Side-chain choices for a minibinder against a tail fiber protein

This site on the tail fiber protein poses a mixed chemical problem. A binder has to satisfy the backbone hydrogen-bonding groups along a β-strand, cover the hydrophobic side chains beside it, and accommodate charged residues near both ends.

The target sequence, which may be one domain of the protein: MADALASVSNGKLYKGQLLNYYYSRRAESAIGVNGQFLITKGWFGTSSLVTANPTGGWDIANIPLDFANKDLLKKFAECSLICTVSGSTISINATLPEADLPEDKAFDFNTLALVDNKGNIFGVLCCQQDTLHKGKLFTALMTIEQKVA

The starting minibinder, 73 residues long: HLSKKEQLEEIMKFAREQLEKLAEKLKAEDPDADEWVKILFLDPDGDDVNVMLMVLDDHGKSYVAAYSFKLQN

Predicted starting complex, target first:
């Protein structure tokens, strides 16, 4: 194995949140109310939750449960989420569509939003701000696991 | 002597194992939770491979781990 450095932190480097909208839509969909809830898209951008720390790095505020489309700023890319299921576990692949980004332009990135078939954000991932551009590989692999009694 | 491709495969295997261990730690420390999100970020940059892991539960508790590997010739 190649040499590795490892660290464990208590959410200072990354934060994630499934929103109230996710839980409501999941419940509604289960009984056929307001149409099917489908996990469809990822949006790449920024949010005000991630702010520069004067001593270096980035501070990440807690993600509010009512985070909405208007709270995702400077969206610069959209991907189709690739989803699979095994038992009660949903697997989600969000890959930056870097080939579609304009040449010679760089984009601040600190927030990945997960979006349903109605075009609404249901989940949010925040990270230390980085710069993305055409040719930069970035992938987030996610699972949503539910306890089985 | 492993190829760089084989080294990446070993890194991914290691990362997935560590993600499961991190998830088991969270489940043990928050046993009343009913749902977990496990996240693996893969960010290769030349011969440097950055891997970032996060788990969170429906109570808002989370753990994060980060690994940095250098591929060998």
């Amino acid at each position: 194995m190649a040499d590795a450095l490892a660290s464990v932190s208590n959410g200072k480097l990354y934060k994630g949140q499934l929103l109230n909208y996710y839980y409501s839509r999941r419940a509604e969909s289960a009984i056929g109310v307001n149409g099917q809830f489908l996990i469809t898209k990822g949006w790449f951008g920024t949010s005000s939750l991630v702010t520069a720390n004067p001593t270096g790095g980035w501070d990440i505020a807690n993600i509010p449960l009512d985070f909405a489309n208007k709270d995702l700023l400077k969206k610069f890319a959209e991907c189709s989420l690739i989803c699979t299921v095994s038992g009660s576990t949903i697997s989600i692949n969000a890959t930056l569509p870097e080939a579609d980004l304009p040449e010679d332009k760089a984009f601040d990135f600190n927030t990945l939003a997960l979006v349903d078939n109605k075009g609404n954000i249901f989940g949010v991932l925040c990270c230390q701000q980085d710069t993305l551009h055409k040719g930069k590989l970035f992938t987030a692999l996610m699972t949503i696991e539910q306890k089985v009694a | 002597h492993l190829s760089k491709k084989e080294q990446l495969e070993e890194i991914m295997k290691f990362a997935r194992e560590q993600l499961e261990k991190l998830a088991e730690k969270l489940k043990a420390e928050d046993p009343d939770a009913d749902e977990w999100v496990k996240i693996l970020f893969l960010d290769p940059d030349g011969d440097d491979v950055n891997v970032m892991l996060m788990v969170l539960d429906d109570h808002g508790k989370s753990y994060v781990a980060a690994y940095s590997f250098k591929l060998q010739n």

All structures and outcomes here are computed from modelled interfaces, and none is measured. In the starting design, the binder's first strand pairs with the target strand running from Thr139 to Glu145, while its second and third strands lie over the region around target Tyr14. Each variant is made from the current lead and compared with it.

1. Trp36Leu comes out behind the starting design in the prediction. On the binder's first strand, Trp36 pairs its backbone with target Glu145 and rests its ring against target Glu145 and Lys147. Leucine keeps the pairing but loses the packing, probably because it is too small to cover those long side chains. Binder Val37 gains contact with target Ile144, while binder Glu35 loses its hydrogen bond to target Tyr23.

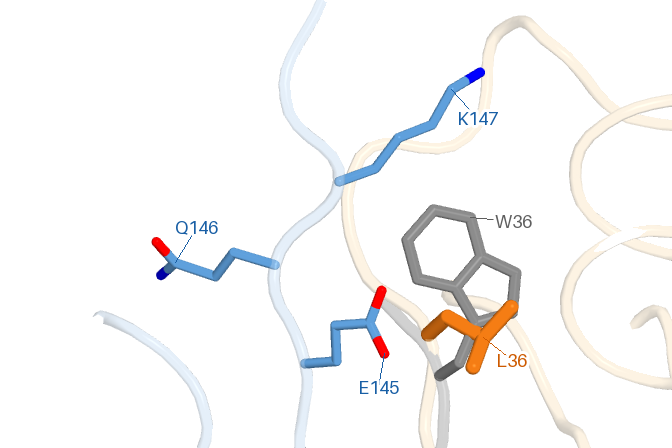
Trp36Leu beside target Glu145, Gln146 and Lys147, with the old side chain in gray, the new one in orange and target residues in blue. Each close-up shows one of several predicted models, with close polar atoms joined by dashes; the discussion ignores those that don't recur across predictions.

2. Ile39Met comes out level in the prediction, so isoleucine stays. Either side chain reaches from the first strand to target Leu125 and Met142, suggesting that this hydrophobic patch accepts more than one shape. A new contact between binder Glu10 and target Met1 brings no evident benefit.

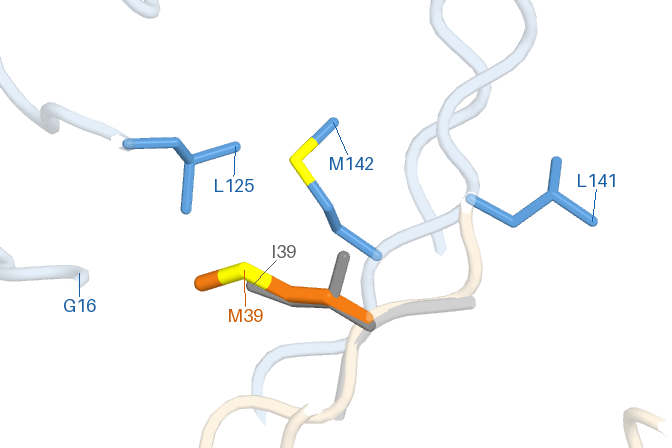
Ile39Met with target Gly16, Leu125, Leu141 and Met142.

3. Lys70Tyr leaves the prediction about where it was and is not kept. The lysine, on the third strand, has no lasting contact with the target, and tyrosine only grazes target Ala4.

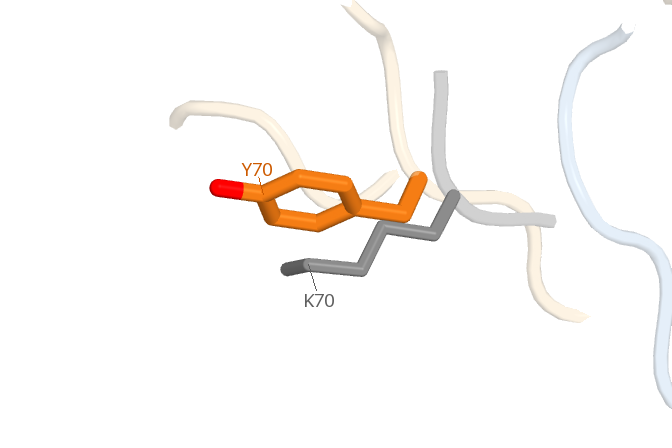
Lys70Tyr, with no target residue near enough to be drawn.

4. With Asp58Glu, the prediction is essentially unchanged. This loop residue only brushes target Tyr23 at either length. Elsewhere, binder Asp34 and Leu56 gain packing against target Lys147 and Gln17 respectively, and binder Glu35 loses its hydrogen bond to target Tyr23. The starting design remains the current lead.

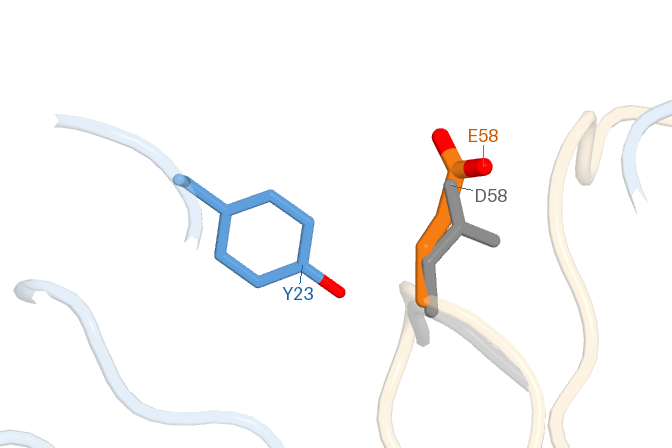
Asp58Glu near target Tyr23.

5. Trp36Arg falls behind in the prediction. Arginine might look like a partner for target Glu145, but it cannot be placed reliably, so its contacts are unknown. Losing the indole's broad surface is a plausible cost, and a positive charge near target Lys147 could add to it.

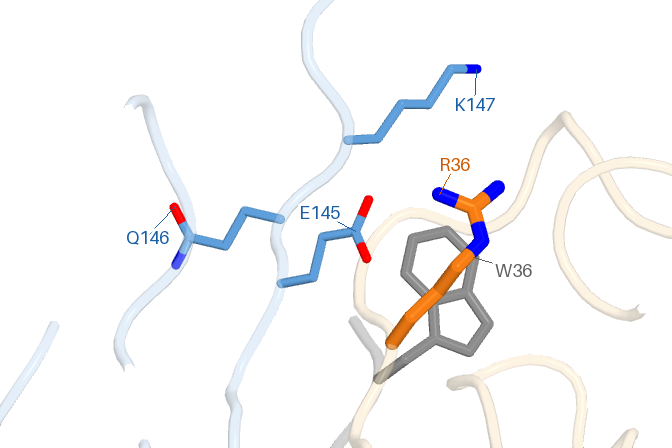
Trp36Arg with target Glu145, Gln146 and Lys147.

6. Lys38Arg comes out ahead in the prediction and becomes the current lead. Both residues pair their first-strand backbone with target Thr143 and form a salt bridge to target Glu145. The only added contact is binder Glu35 settling against target Tyr23, so the contacts do not clearly explain the gain.

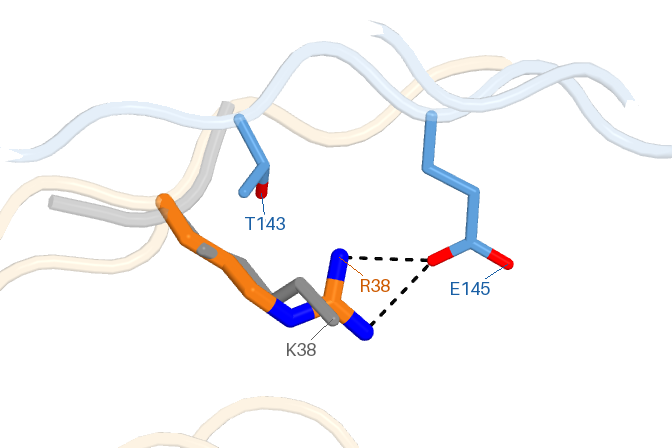
Lys38Arg beside target Thr143 and Glu145.

7. Asp43Ser moves ahead in the prediction and is carried forward with Arg38. Toward the end of the first strand, aspartate forms a salt bridge to target Lys136 and touches target Phe138, but it also sits close to the negative charge of target Asp130. Serine trades all this for a hydrogen bond to the backbone of target Leu137. Relief of charge repulsion probably outweighs the lost salt bridge. Binder Leu56 also picks up contact with target Gly16, while binder Pro44 loses a backbone hydrogen bond to target Lys136.

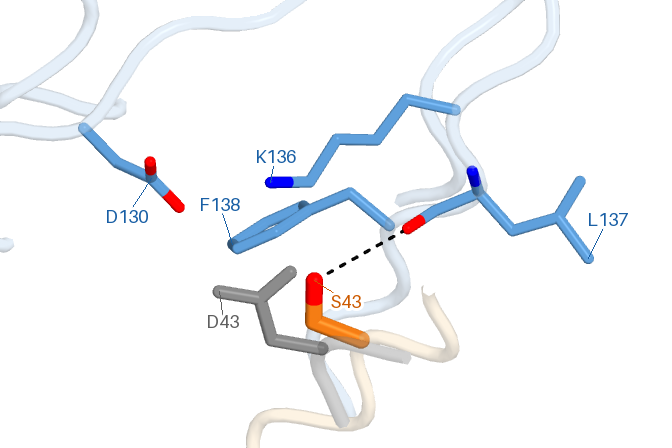
Asp43Ser among target Asp130, Lys136, Leu137 and Phe138.

8. Leu2Tyr ties with the current lead in the prediction and is set aside. Neither residue holds a contact with the target from this loop at the binder's N-terminus. Binder Tyr67 and Phe69 come to rest on target Ala6 and Ala4 respectively, without shifting the result.

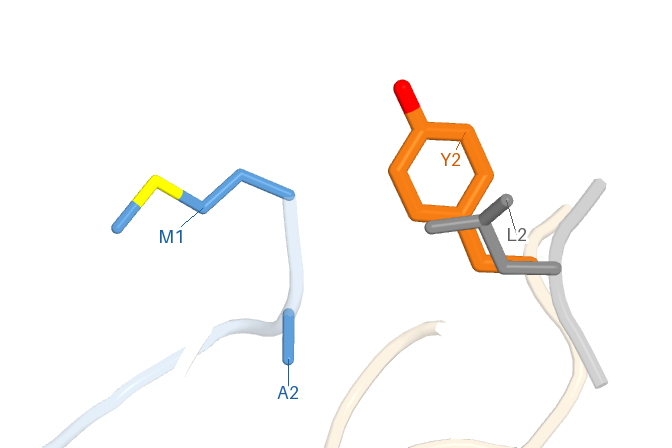
Leu2Tyr with target Met1 and Ala2.

9. Leu56Arg comes out behind in the prediction. Leucine, on the second strand, lies against target Gly16, whereas arginine hydrogen-bonds to that glycine's backbone and to target Gln17. Added hydrogen bonds need not help: a charged group must shed water to enter an interface, and here that cost, together with the lost nonpolar packing, may exceed the return.

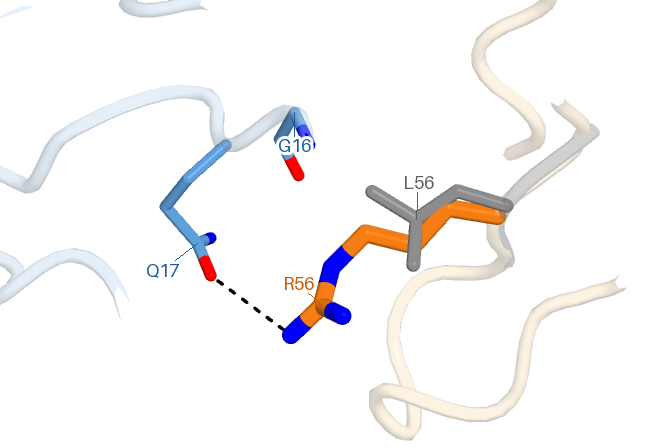
Leu56Arg beside target Gly16 and Gln17.

10. Ser43Met comes out even in the prediction, and serine stays. Methionine gives up the hydrogen bond to target Leu137 and leans on target Phe138 instead. Since two quite different neutral residues do about equally well, the earlier gain at this position most likely comes from removing the negative charge.

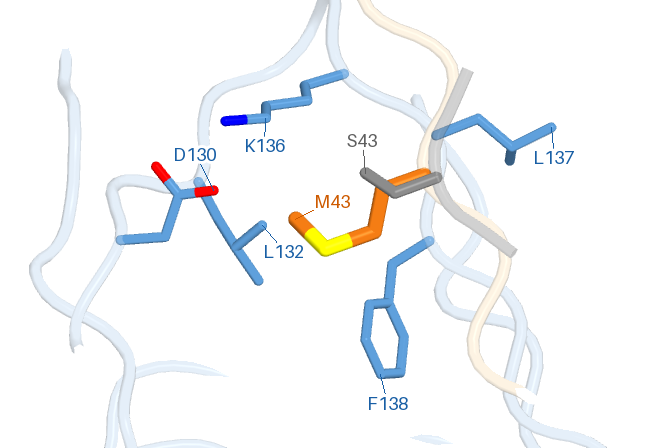
Ser43Met among target Asp130, Leu132, Lys136, Leu137 and Phe138.

11. The prediction puts Trp36Tyr behind the current lead. Tyrosine retains the backbone pairing with target Glu145 and the contact with target Lys147, but no longer packs against the glutamate. Nearby contacts shift both ways: binder Glu35, for example, gains a hydrogen bond to target Tyr22 and loses packing against target Tyr23. With leucine and arginine also trailing, the larger indole seems best suited to spanning both target side chains.

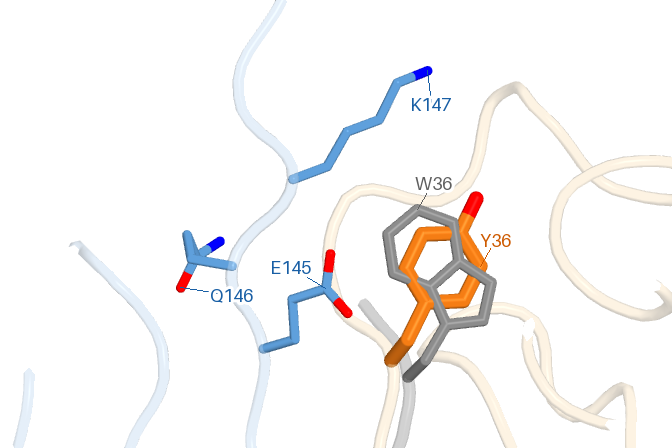
Trp36Tyr with target Glu145, Gln146 and Lys147.

12. Pro44Gln comes out ahead in the prediction and joins the current lead. Both residues touch target Leu137, but glutamine also makes a main-chain hydrogen bond with it. Proline has no backbone NH and fits poorly in a regular β-strand, so replacing it probably lets the strand pairing run further. Binder Asp45 gains contact with target Lys136, while binder Leu40 loses its packing against target Leu141.

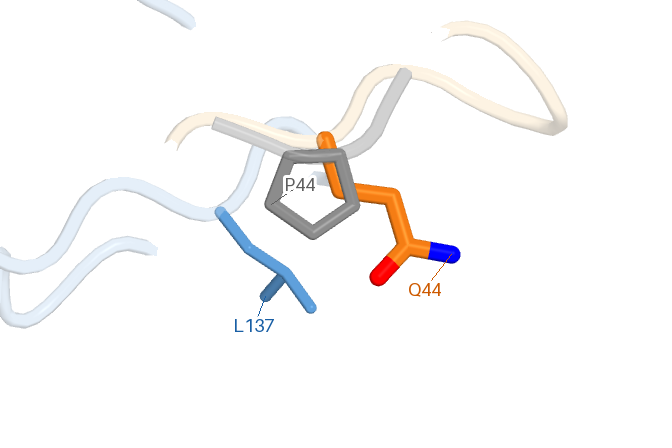
Pro44Gln beside target Leu137.

13. Met52Gly pulls ahead in the prediction and is kept. Methionine on the second strand lies against target Tyr14, which glycine hardly reaches. With the side chain gone, binder Phe41 recovers the contact with that tyrosine seen in the starting design, although binder Met12 loses contact with target Leu141. Glycine usually destabilizes a strand, so one reading is that methionine crowds the aromatic rings and the extra room is worth the price.

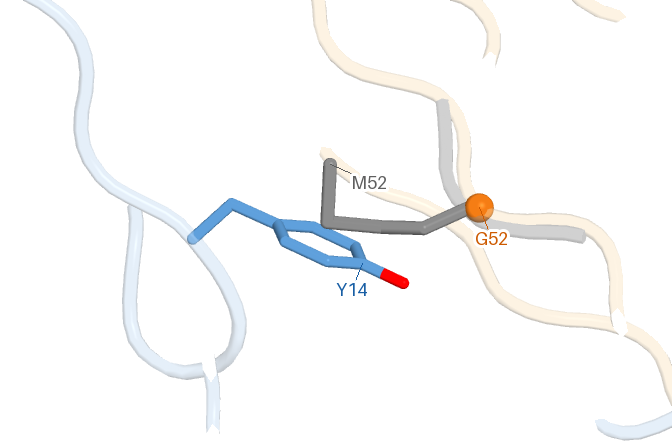
Met52Gly next to target Tyr14.

14. Val64His is neither ahead nor behind in the prediction, so valine remains. From the third strand, both residues contact target Gly11, Leu13 and Tyr14. Histidine loses valine's backbone pairing and packing with target Ser9, apparently at little net cost.

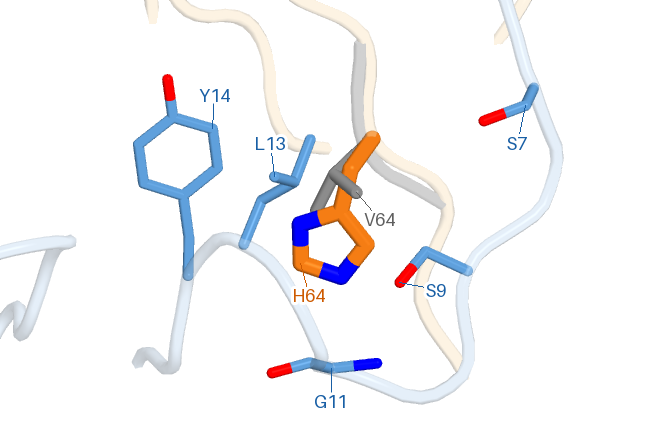
Val64His with target Ser7, Ser9, Gly11, Leu13 and Tyr14.

15. Arg38Asn draws level in the prediction and is not adopted. Asparagine keeps the backbone pairing with target Thr143 and exchanges the salt bridge to target Glu145 for a hydrogen bond to that threonine. Binder Trp36 also gains contact with target Gln146. A positive charge therefore seems optional here, and charge alone cannot explain arginine's advantage over lysine.

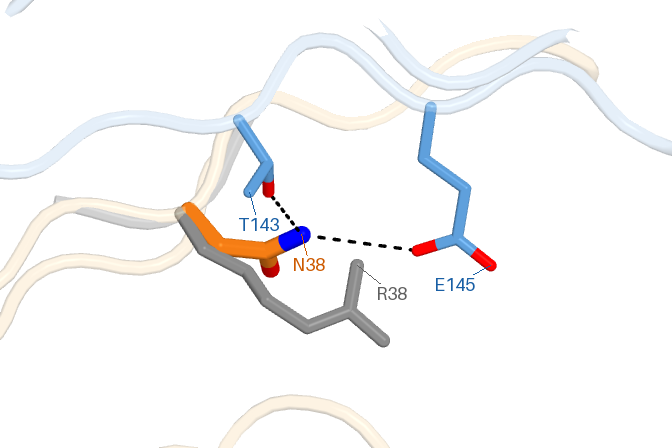
Arg38Asn beside target Thr143 and Glu145.

16. Ala65His makes no appreciable difference to the prediction and is dropped. Alanine on the third strand only skims target Ser7 and Tyr14. Histidine reaches target Ala6, but touching this small loop residue appears to add little.

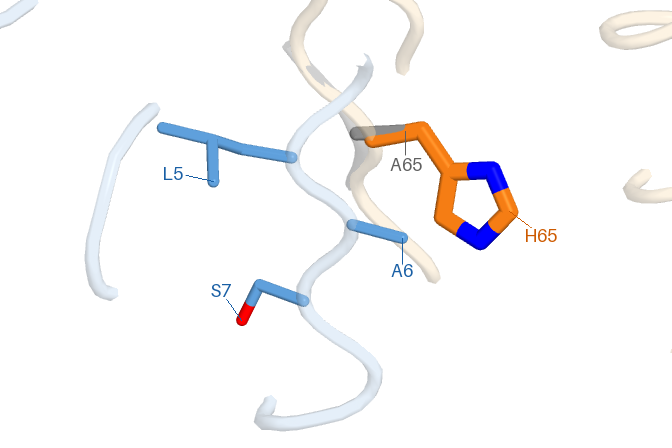
Ala65His near target Leu5, Ala6 and Ser7.

17. Lys27His comes out on a par with the current lead in the prediction, and lysine stays. From the binder's first helix, lysine forms a salt bridge to target Glu145, which histidine scarcely contacts. Either that bridge contributes little, or a new hydrogen bond from binder Asp45 to target His133 makes up for it.

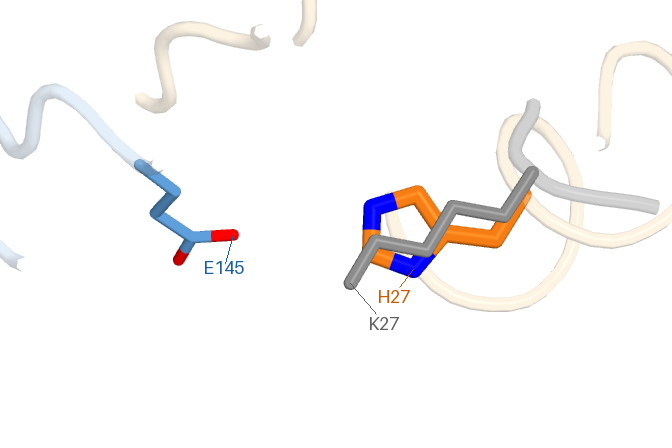
Lys27His near target Glu145.

The best design overall is Lys38Arg + Asp43Ser + Pro44Gln + Met52Gly. It comes out far ahead of the starting design in the prediction, and its interface is modelled with confidence.

Its sequence: HLSKKEQLEEIMKFAREQLEKLAEKLKAEDPDADEWVRILFLSQDGDDVNVGLMVLDDHGKSYVAAYSFKLQN

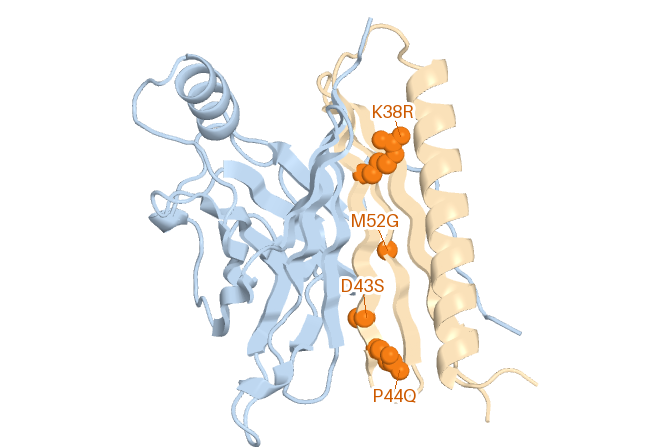
The whole final complex, with the target in pale blue, the binder in pale orange and the side chains that differ from the start as orange spheres.

The predictions favor a binder with a long paired strand, in which binder Asp34, Trp36, Arg38, Leu40, Leu42 and Gln44 bond to the target backbone from Lys147 back to Leu137. Beside it, hydrophobic binder Val37, Ile39 and Phe41 cover a surface that includes target Leu18, Leu125, Met142, Phe138 and Tyr14, and binder Glu35 meets target Tyr23 and Arg26. The third strand adds contacts with the target's N-terminal loop, though the mutations tried along it change little.

Among the side chains compared, the predictions favor tryptophan at binder position 36, arginine or asparagine at 38, and a hydrophobic residue such as isoleucine or methionine at 39. They also favor a neutral residue at 43, a residue with a backbone NH at 44 (only glutamine is tried), glycine over methionine at 52, and leucine over arginine at 56. They argue against giving up the indole, placing an acid near target Asp130, interrupting the paired strand with proline, and trading the nonpolar contact at target Gly16 for a charged one.